# Fitting a helical minibinder to a Streptomyces I36 family protein

Exposed aromatic rings, polar side chains and open stretches of backbone pose a mixed chemical problem: a binder must cover the greasy surfaces without stranding polar groups away from water. The target here, a Streptomyces protein of peptidase inhibitor family I36, offered such a site to a 92-residue minibinder.

Target sequence: MIRIVRRGGAAVVGAVAAVALASSASPASATSGPTFVENWDARCLTSGNVCVHDSAYFNGRTALYEDVDTECVTVPFGVLAAINMTDGPVRFYATTDCTGRSYVEPAENFHSWLDAGPRYSFRM

Starting binder: MTPQEKAKKALNIIAEMDPRAVAAVLIVMMLLKFSKDPEFLEKLEKVVDELLEIAEKYKGQPDKSEEVVDEMYEVFKKYGVIDADEVFAKVQ

Backbone model:
Amino acid sequence: MIRIVRRGGAAVVGAVAAVALASSASPASATSGPTFVENWDARCLTSGNVCVHDSAYFNGRTALYEDVDTECVTVPFGVLAAINMTDGPVRFYATTDCTGRSYVEPAENFHSWLDAGPRYSFRM
Amino acid sequence: MTPQEKAKKALNIIAEMDPRAVAAVLIVMMLLKFSKDPEFLEKLEKVVDELLEIAEKYKGQPDKSEEVVDEMYEVFKKYGVIDADEVFAKVQ
């Protein structure tokens, strides 16, 4: 069971620890990436991840995104194939900002848009 | 070689031939990763062996993509592991 911990505070504060703010914030859970990987990287089949490819053949330029969530991700290339290894549906868009029509890819599944044209953004 | 390494070898051979053949290998890789049934896993290892054999048979023959897809379909039918029509629906 993962526990989420958030902390503020710290030192000088005596001074202002405004520090507090310190300061220390736990990182928010958010999609991490892109990480450009070699074709067929095992992380593309790891739970929580999405891989996207600029080839309909699941090769070519491949970007890995980890811990994918509901925040919109803009891909720096046209996606012609994707692997959704998250635990829920992921929506792929022809726009760069997750607007308009989407193709919904179920959890633990994949798709190739050989003739359907590229996607440029996605989110859960 | 492990079944995952065999599957990656098959993918490298059939890349650029037909995305349906790539999809067929990918679905087997996903099933290998997530199945906990040892009898099913044993079938999947045999499936991977046959998919790689098909890939090697047609290596360097990109004009044979329909033959590759047809033979991979028959492997799925032989072992009863997945409906290949569902795999091909992954390609639009």

All structures and outcomes came from computation, and none was measured experimentally. Each variant was made from the best binder so far, called the parent sequence, which was replaced only when a variant outranked it.

## 1. E16Y and L26R

Binder Glu16, in helix 1, hydrogen-bonded to target Asn59, while Leu26, in helix 2, lay against target Phe58 and Phe110. Judged against the parent sequence, the pair conferred diminished predicted binding. No reliable pose emerged. Burying arginine's charge among aromatic rings was a plausible cost, although the tyrosine may have contributed.

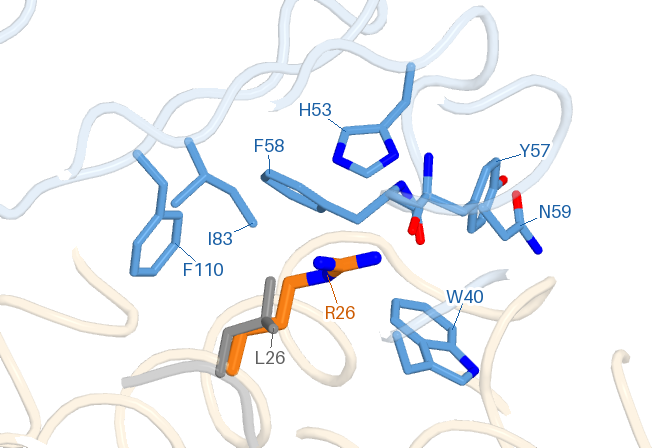
L26R laid onto the earlier pose, with the old side chain gray, the new one orange and target residues, including Phe58 and Phe110, blue. Each close-up shows one of several predicted models, with close polar atoms joined by dashes; the text counts only contacts that most of the models share.

## 2. M30Q and K90R

Binder Met30 touched target Leu45, Met85 and Glu108 through Phe110; Lys90, in helix 5, ran along target Asn109 through Ser112. This form was predicted to grip the target less tightly. Its placement was uncertain, but glutamine may have been too polar for methionine's largely greasy seat.

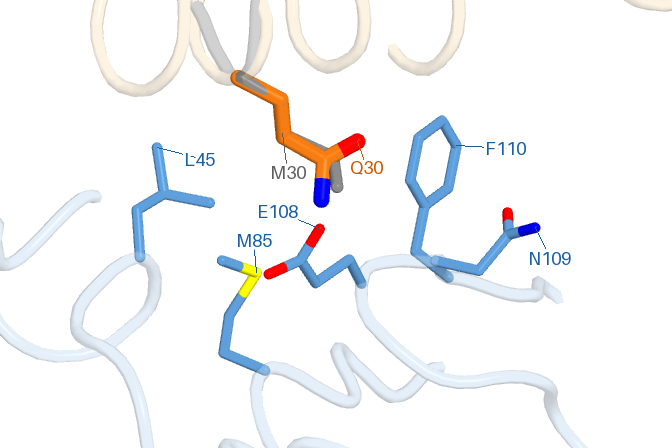
M30Q laid onto the earlier pose, near target Leu45, Met85 and Phe110.

## 3. P19A and M30Y

Binder Pro19 began helix 2 against target Tyr57 and Leu114, and Met30 occupied the patch around target Met85. The variant's affinity was estimated to be lower than that of the parent sequence. Without a dependable pose, lost proline rigidity and crowding by tyrosine both remained possible causes.

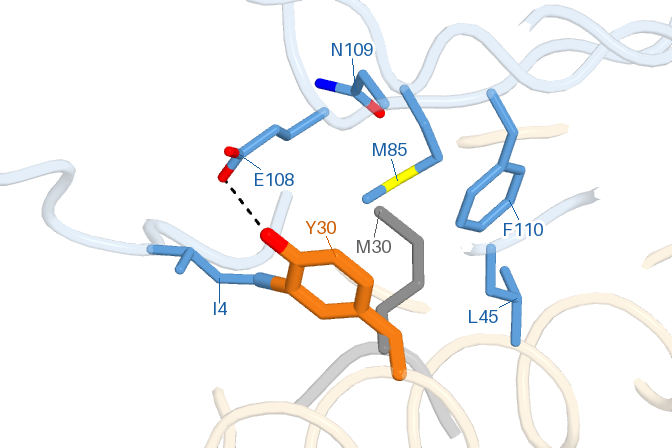
M30Y with target Leu45, Met85 and Phe110.

## 4. A15Q and I27L

Binder Ala15 grazed target Asn59, and Ile27 rested on target Phe110. Modelled engagement of the target intensified, and both changes were carried forward. Gln15 reached target Trp40 and hydrogen-bonded to Asn59, Leu27 kept the Phe110 contact, and binder Gln92 gained a backbone hydrogen bond with target Ala116. The longer reach at position 15 probably helped, though it was not tested alone.

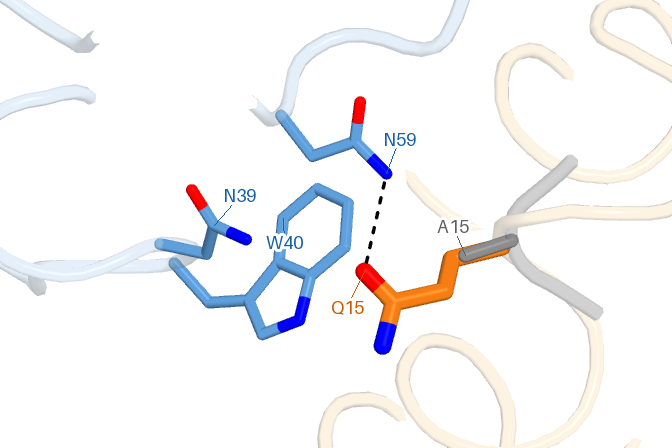
A15Q with target Asn39, Trp40 and Asn59.

## 5. N12D and Y79H

Binder Asn12 hydrogen-bonded to target Trp40, whereas Tyr79, in helix 4, had no lasting target contact. Predicted affinity after these changes was reduced. Asp12 kept the bond and His79 remained out of contact, so the contacts left the decline unexplained.

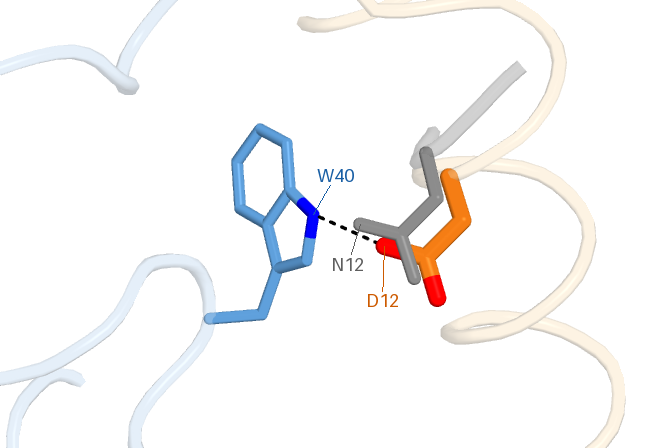
N12D beside target Trp40.

## 6. E16K and M29A

Binder Glu16 now only brushed target Tyr57, while Met29 leaned on target Leu45. Relative to the parent sequence, the changes greatly weakened the computed association. No trustworthy pose resulted. Alanine may have uncovered Leu45, but the charge reversal could also have mattered.

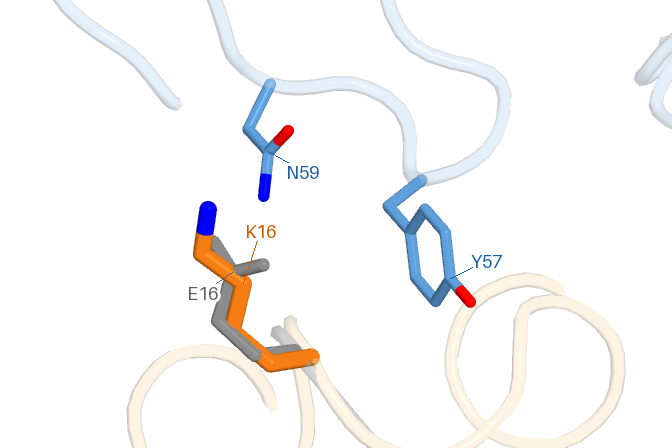
E16K with target Tyr57 and Asn59.

## 7. E16D and Q92N

Binder Glu16 skimmed target Tyr57. The terminal Gln92 packed against and hydrogen-bonded to target His111, and paired its backbone with target Ser112, Asp115 and Ala116. The changes conferred improved predicted binding, and both were kept. Asp16 scarcely met the target, and Asn92 retained only the Ser112 backbone bond, so the contacts did not account for the gain.

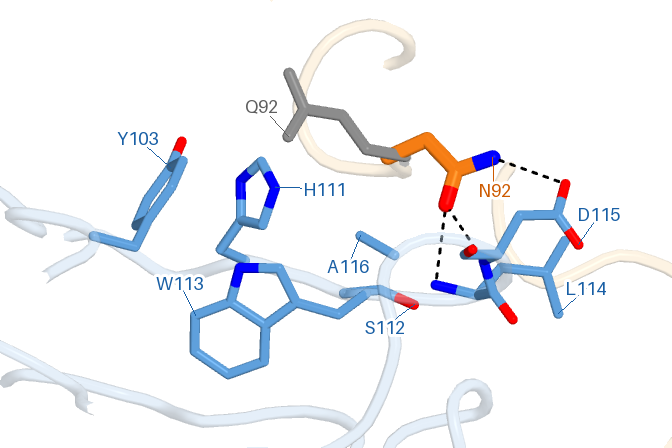
Q92N with target His111, Ser112, Asp115 and Ala116.

## 8. F34L

Binder Phe34, in helix 2, sat against target Met85. The F34L form was expected to grip the target more tightly, and became the parent sequence. Leu34 lay against target Glu108. This single change earned the credit itself, perhaps because a smaller side chain fitted the patch's edge more easily than a rigid ring.

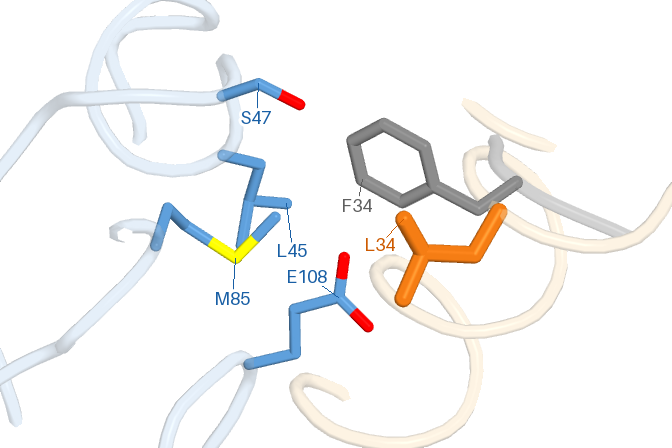
F34L with target Met85 and Glu108.

## 9. K33Y and A89D

Binder Lys33 lay along target Leu45, hydrogen-bonding to its backbone and to Thr46; Ala89 hardly reached target His111. Affinity was estimated to be close to that of the parent sequence, which was retained. Tyr33 kept the packing without the bonds, Asp89 stayed peripheral, and binder Met30 lost target Asn109. The ring's broad surface may have offset the missing bonds.

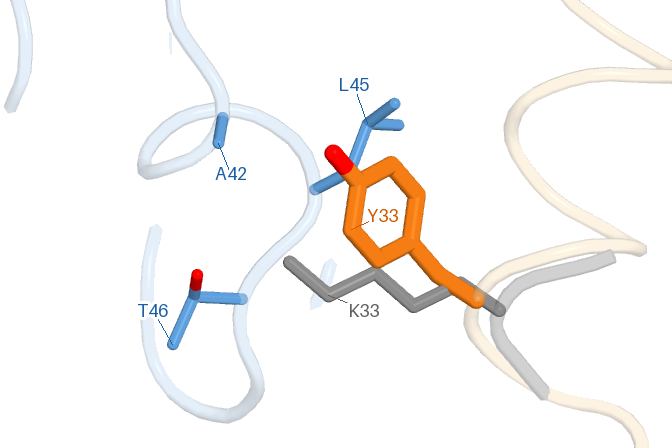
K33Y with target Ala42, Leu45 and Thr46.

## 10. L26F

Binder Leu26 nestled among target Leu45, Phe58, Ile83 and Phe110. Predicted engagement waned sharply. Phe26 kept Ile83 and Phe110 but traded Leu45 and Phe58 for target Trp40. Binder Met30 also lost target Met85, and Lys33 its bond to target Thr46. The ring was probably too bulky for this hollow, disturbing contacts farther along the helix.

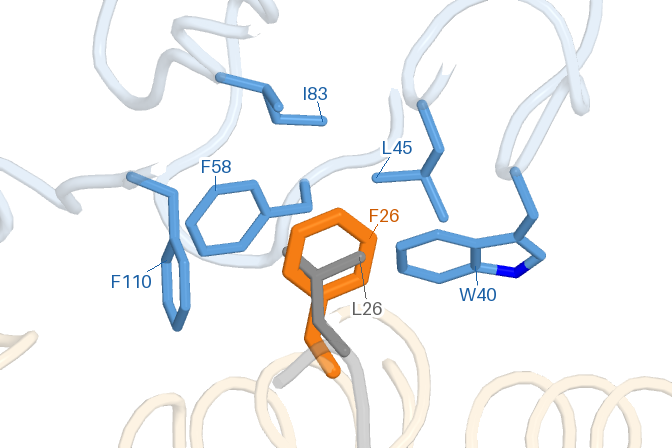
L26F among target Trp40, Phe58, Ile83 and Phe110.

## 11. A23D and L26P

Binder Ala23 lightly touched target Phe110, a helical turn from Leu26 in its hollow. Computed affinity after these changes was greatly reduced, and the binder could not be reliably placed. Proline, lacking a backbone amide hydrogen, may have broken the helix, while aspartate would have brought charge to a nonpolar surface.

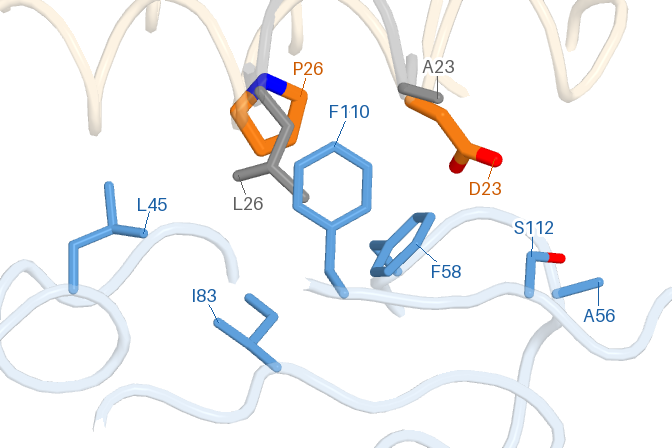
L26P and A23D laid onto the earlier pose, near target Phe58, Ile83 and Phe110.

## 12. P19L and K33S

Binder Pro19 met target Tyr57 and Leu114, while Lys33 held target Leu45 and Thr46. The changes greatly weakened the modelled association. Leu19 added target Phe58 and Ser112, but binder Val22 lost target Trp40 and Phe58, and binder Val91 lost Leu114. Ser33 kept only the bond to Leu45's backbone. Leucine may have gained its contacts at its neighbours' expense.

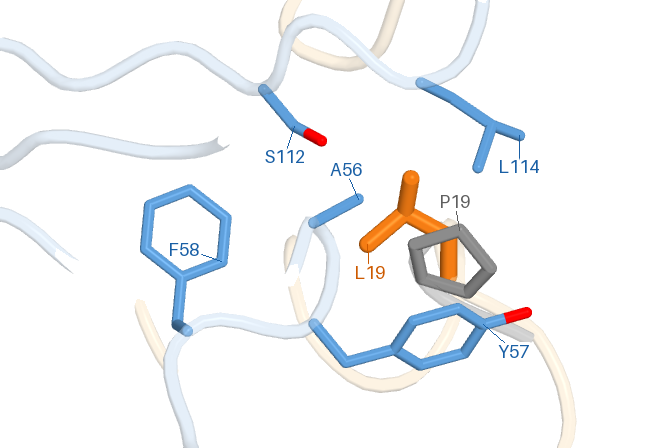
P19L with target Tyr57, Phe58, Ser112 and Leu114.

## 13. L26E and L34F

Binder Leu26 filled the hydrophobic hollow, and Leu34 touched target Glu108. Judged against the parent sequence, the pair conferred much diminished predicted binding. No convincing pose was found. Stripping water from a carboxylate was probably costly, and Phe34 had already ranked below leucine.

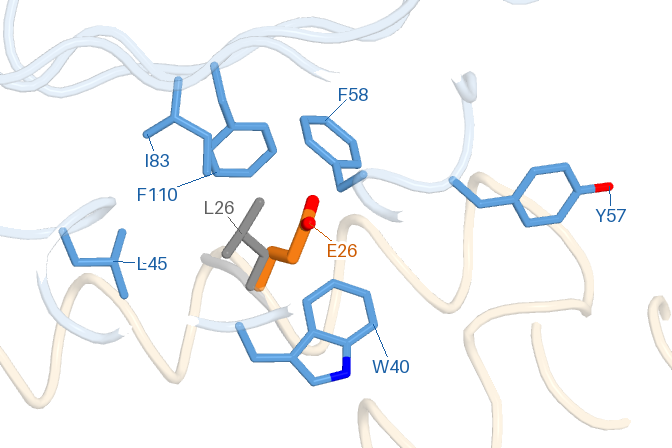
L26E laid onto the earlier pose, among target Leu45, Phe58, Ile83 and Phe110.

## 14. D16E and L27F

Binder Asp16 grazed target Tyr57 and Asn59, and Leu27 rested on target Phe110. This form was predicted to grip more tightly, and both changes were adopted. The restored Glu16 remained marginal, Phe27 lay against Phe110, and binder Met30 lost target Asn109. Ring-to-ring packing was a likely benefit, although no variant isolated it.

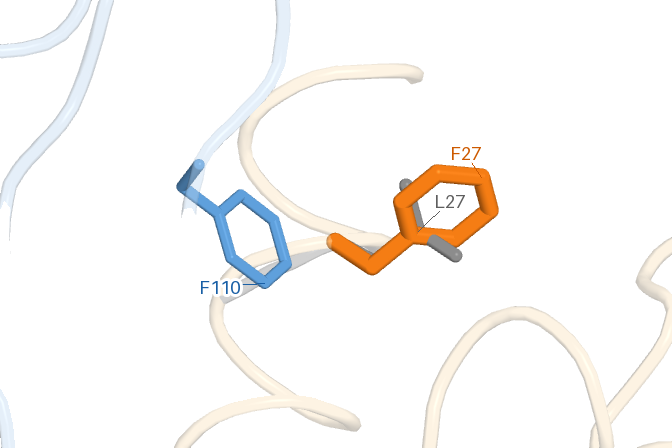
L27F beside target Phe110.

## 15. Q15I and K90S

Binder Gln15 bridged target Trp40 and Asn59. Lys90 now formed a salt bridge with target Glu105 alongside its bond to Asn109. Affinity was estimated to be far lower than that of the parent sequence. Ile15 merely packed against Asn59. Ser90 kept its backbone bonds and added a bond to target Phe110's backbone, but reached neither Glu105 nor Asn109. These polar losses apparently outweighed packing gained elsewhere.

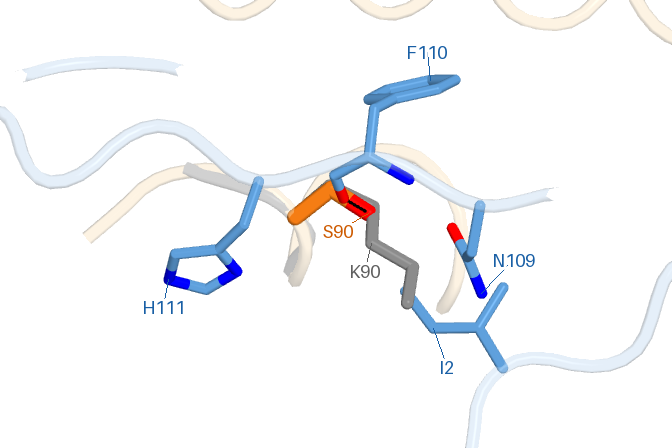
K90S, with the old binder laid onto the new pose, near target Asn109, Phe110 and His111.

## 16. L11A and D18I

Binder Leu11, in helix 1, pressed on target Trp40, and the loop residue Asp18 brushed target Tyr57. Computed engagement waned steeply, leaving no dependable pose. Alanine was perhaps too short to cover the indole ring, though the loop change could have shared the blame.

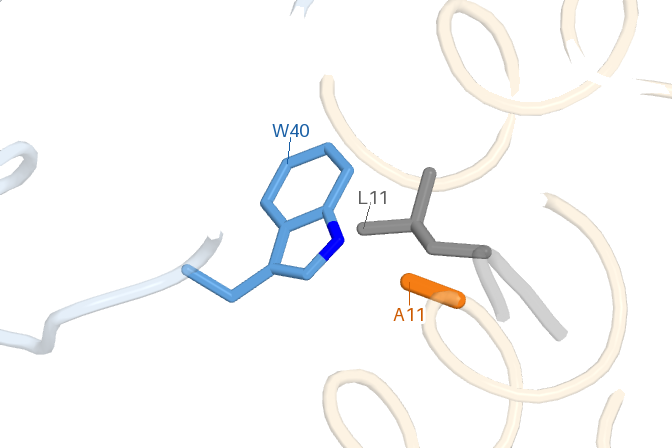
L11A beside target Trp40.

## 17. L11K

Binder Leu11, against target Trp40, was changed alone. Predicted affinity was greatly reduced. Lys11 still touched Trp40 and hydrogen-bonded to target Asn39, but binder Gln15 lost Trp40 and Leu34 lost a contact with target Met85. Despite new packing by binder Met29 and Met30, a flexible, charged chain seemed a poor substitute for leucine's nonpolar cover.

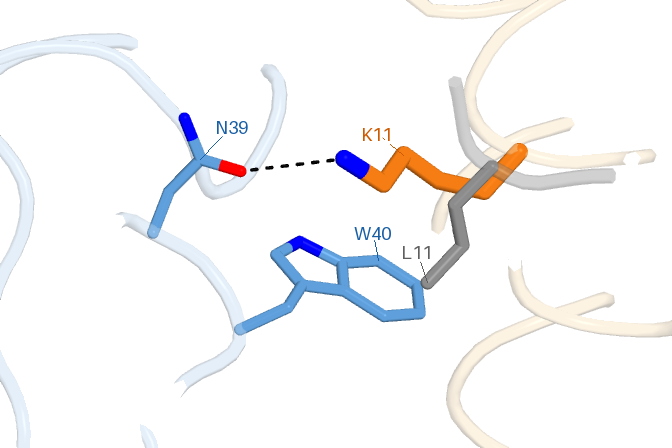
L11K with target Asn39 and Trp40.

## 18. K33A and K90F

Binder Lys33 bonded to target Ala42, Leu45 and Thr46, while Lys90's partners included target Glu105 and Asn109. Relative to the parent sequence, the changes greatly weakened the predicted association. Ala33 scarcely reached Leu45, and Phe90 kept only target Phe110 and the Ser112 backbone bond. Losing both lysines' polar links was the probable cause.

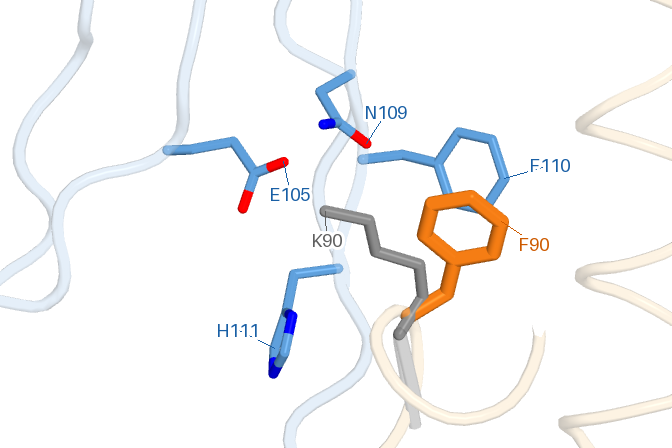
K90F with target Glu105, Asn109, Phe110 and His111.

## The best design and what the target wants

Variant 14 ranked highest, far above the start, with a confidently predicted interface. It carried A15Q, I27F, F34L and Q92N.

Final binder: MTPQEKAKKALNIIQEMDPRAVAAVLFVMMLLKLSKDPEFLEKLEKVVDELLEIAEKYKGQPDKSEEVVDEMYEVFKKYGVIDADEVFAKVN

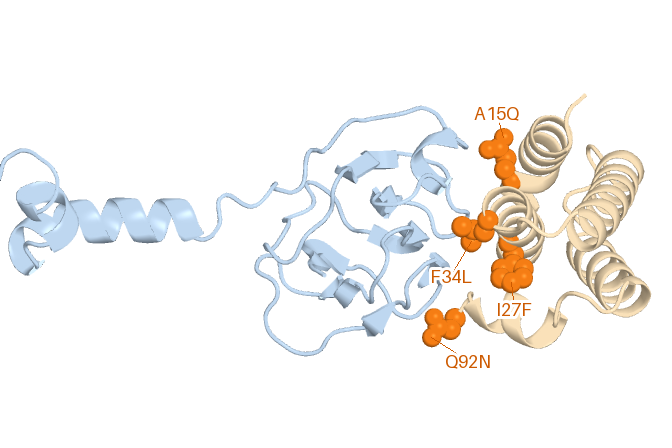
The final complex, with the target pale blue, the binder pale orange and side chains that differ from the start as orange spheres.

The predictions favored a closely fitted hydrophobic face on binder helix 2: leucine at 26 among target Phe58, Ile83 and Phe110, and leucine at 34 by target Met85 and Glu108. Paired changes suggested, less firmly, proline at 19, phenylalanine at 27 and methionines at 29 and 30. On helix 1, they favored nonpolar Leu11 over target Trp40, with Gln15 reaching target Asn59.

Around that core, the predictions favored long, polar Lys90 by target Glu105 and Asn109, a side chain at 33 long enough to cover target Leu45, and a binder tail paired with the backbone of target Ser112. They disfavored charge at binder positions 11 and 26, extra bulk or proline at 26, and variants that shortened 11, 29, 33 or 90.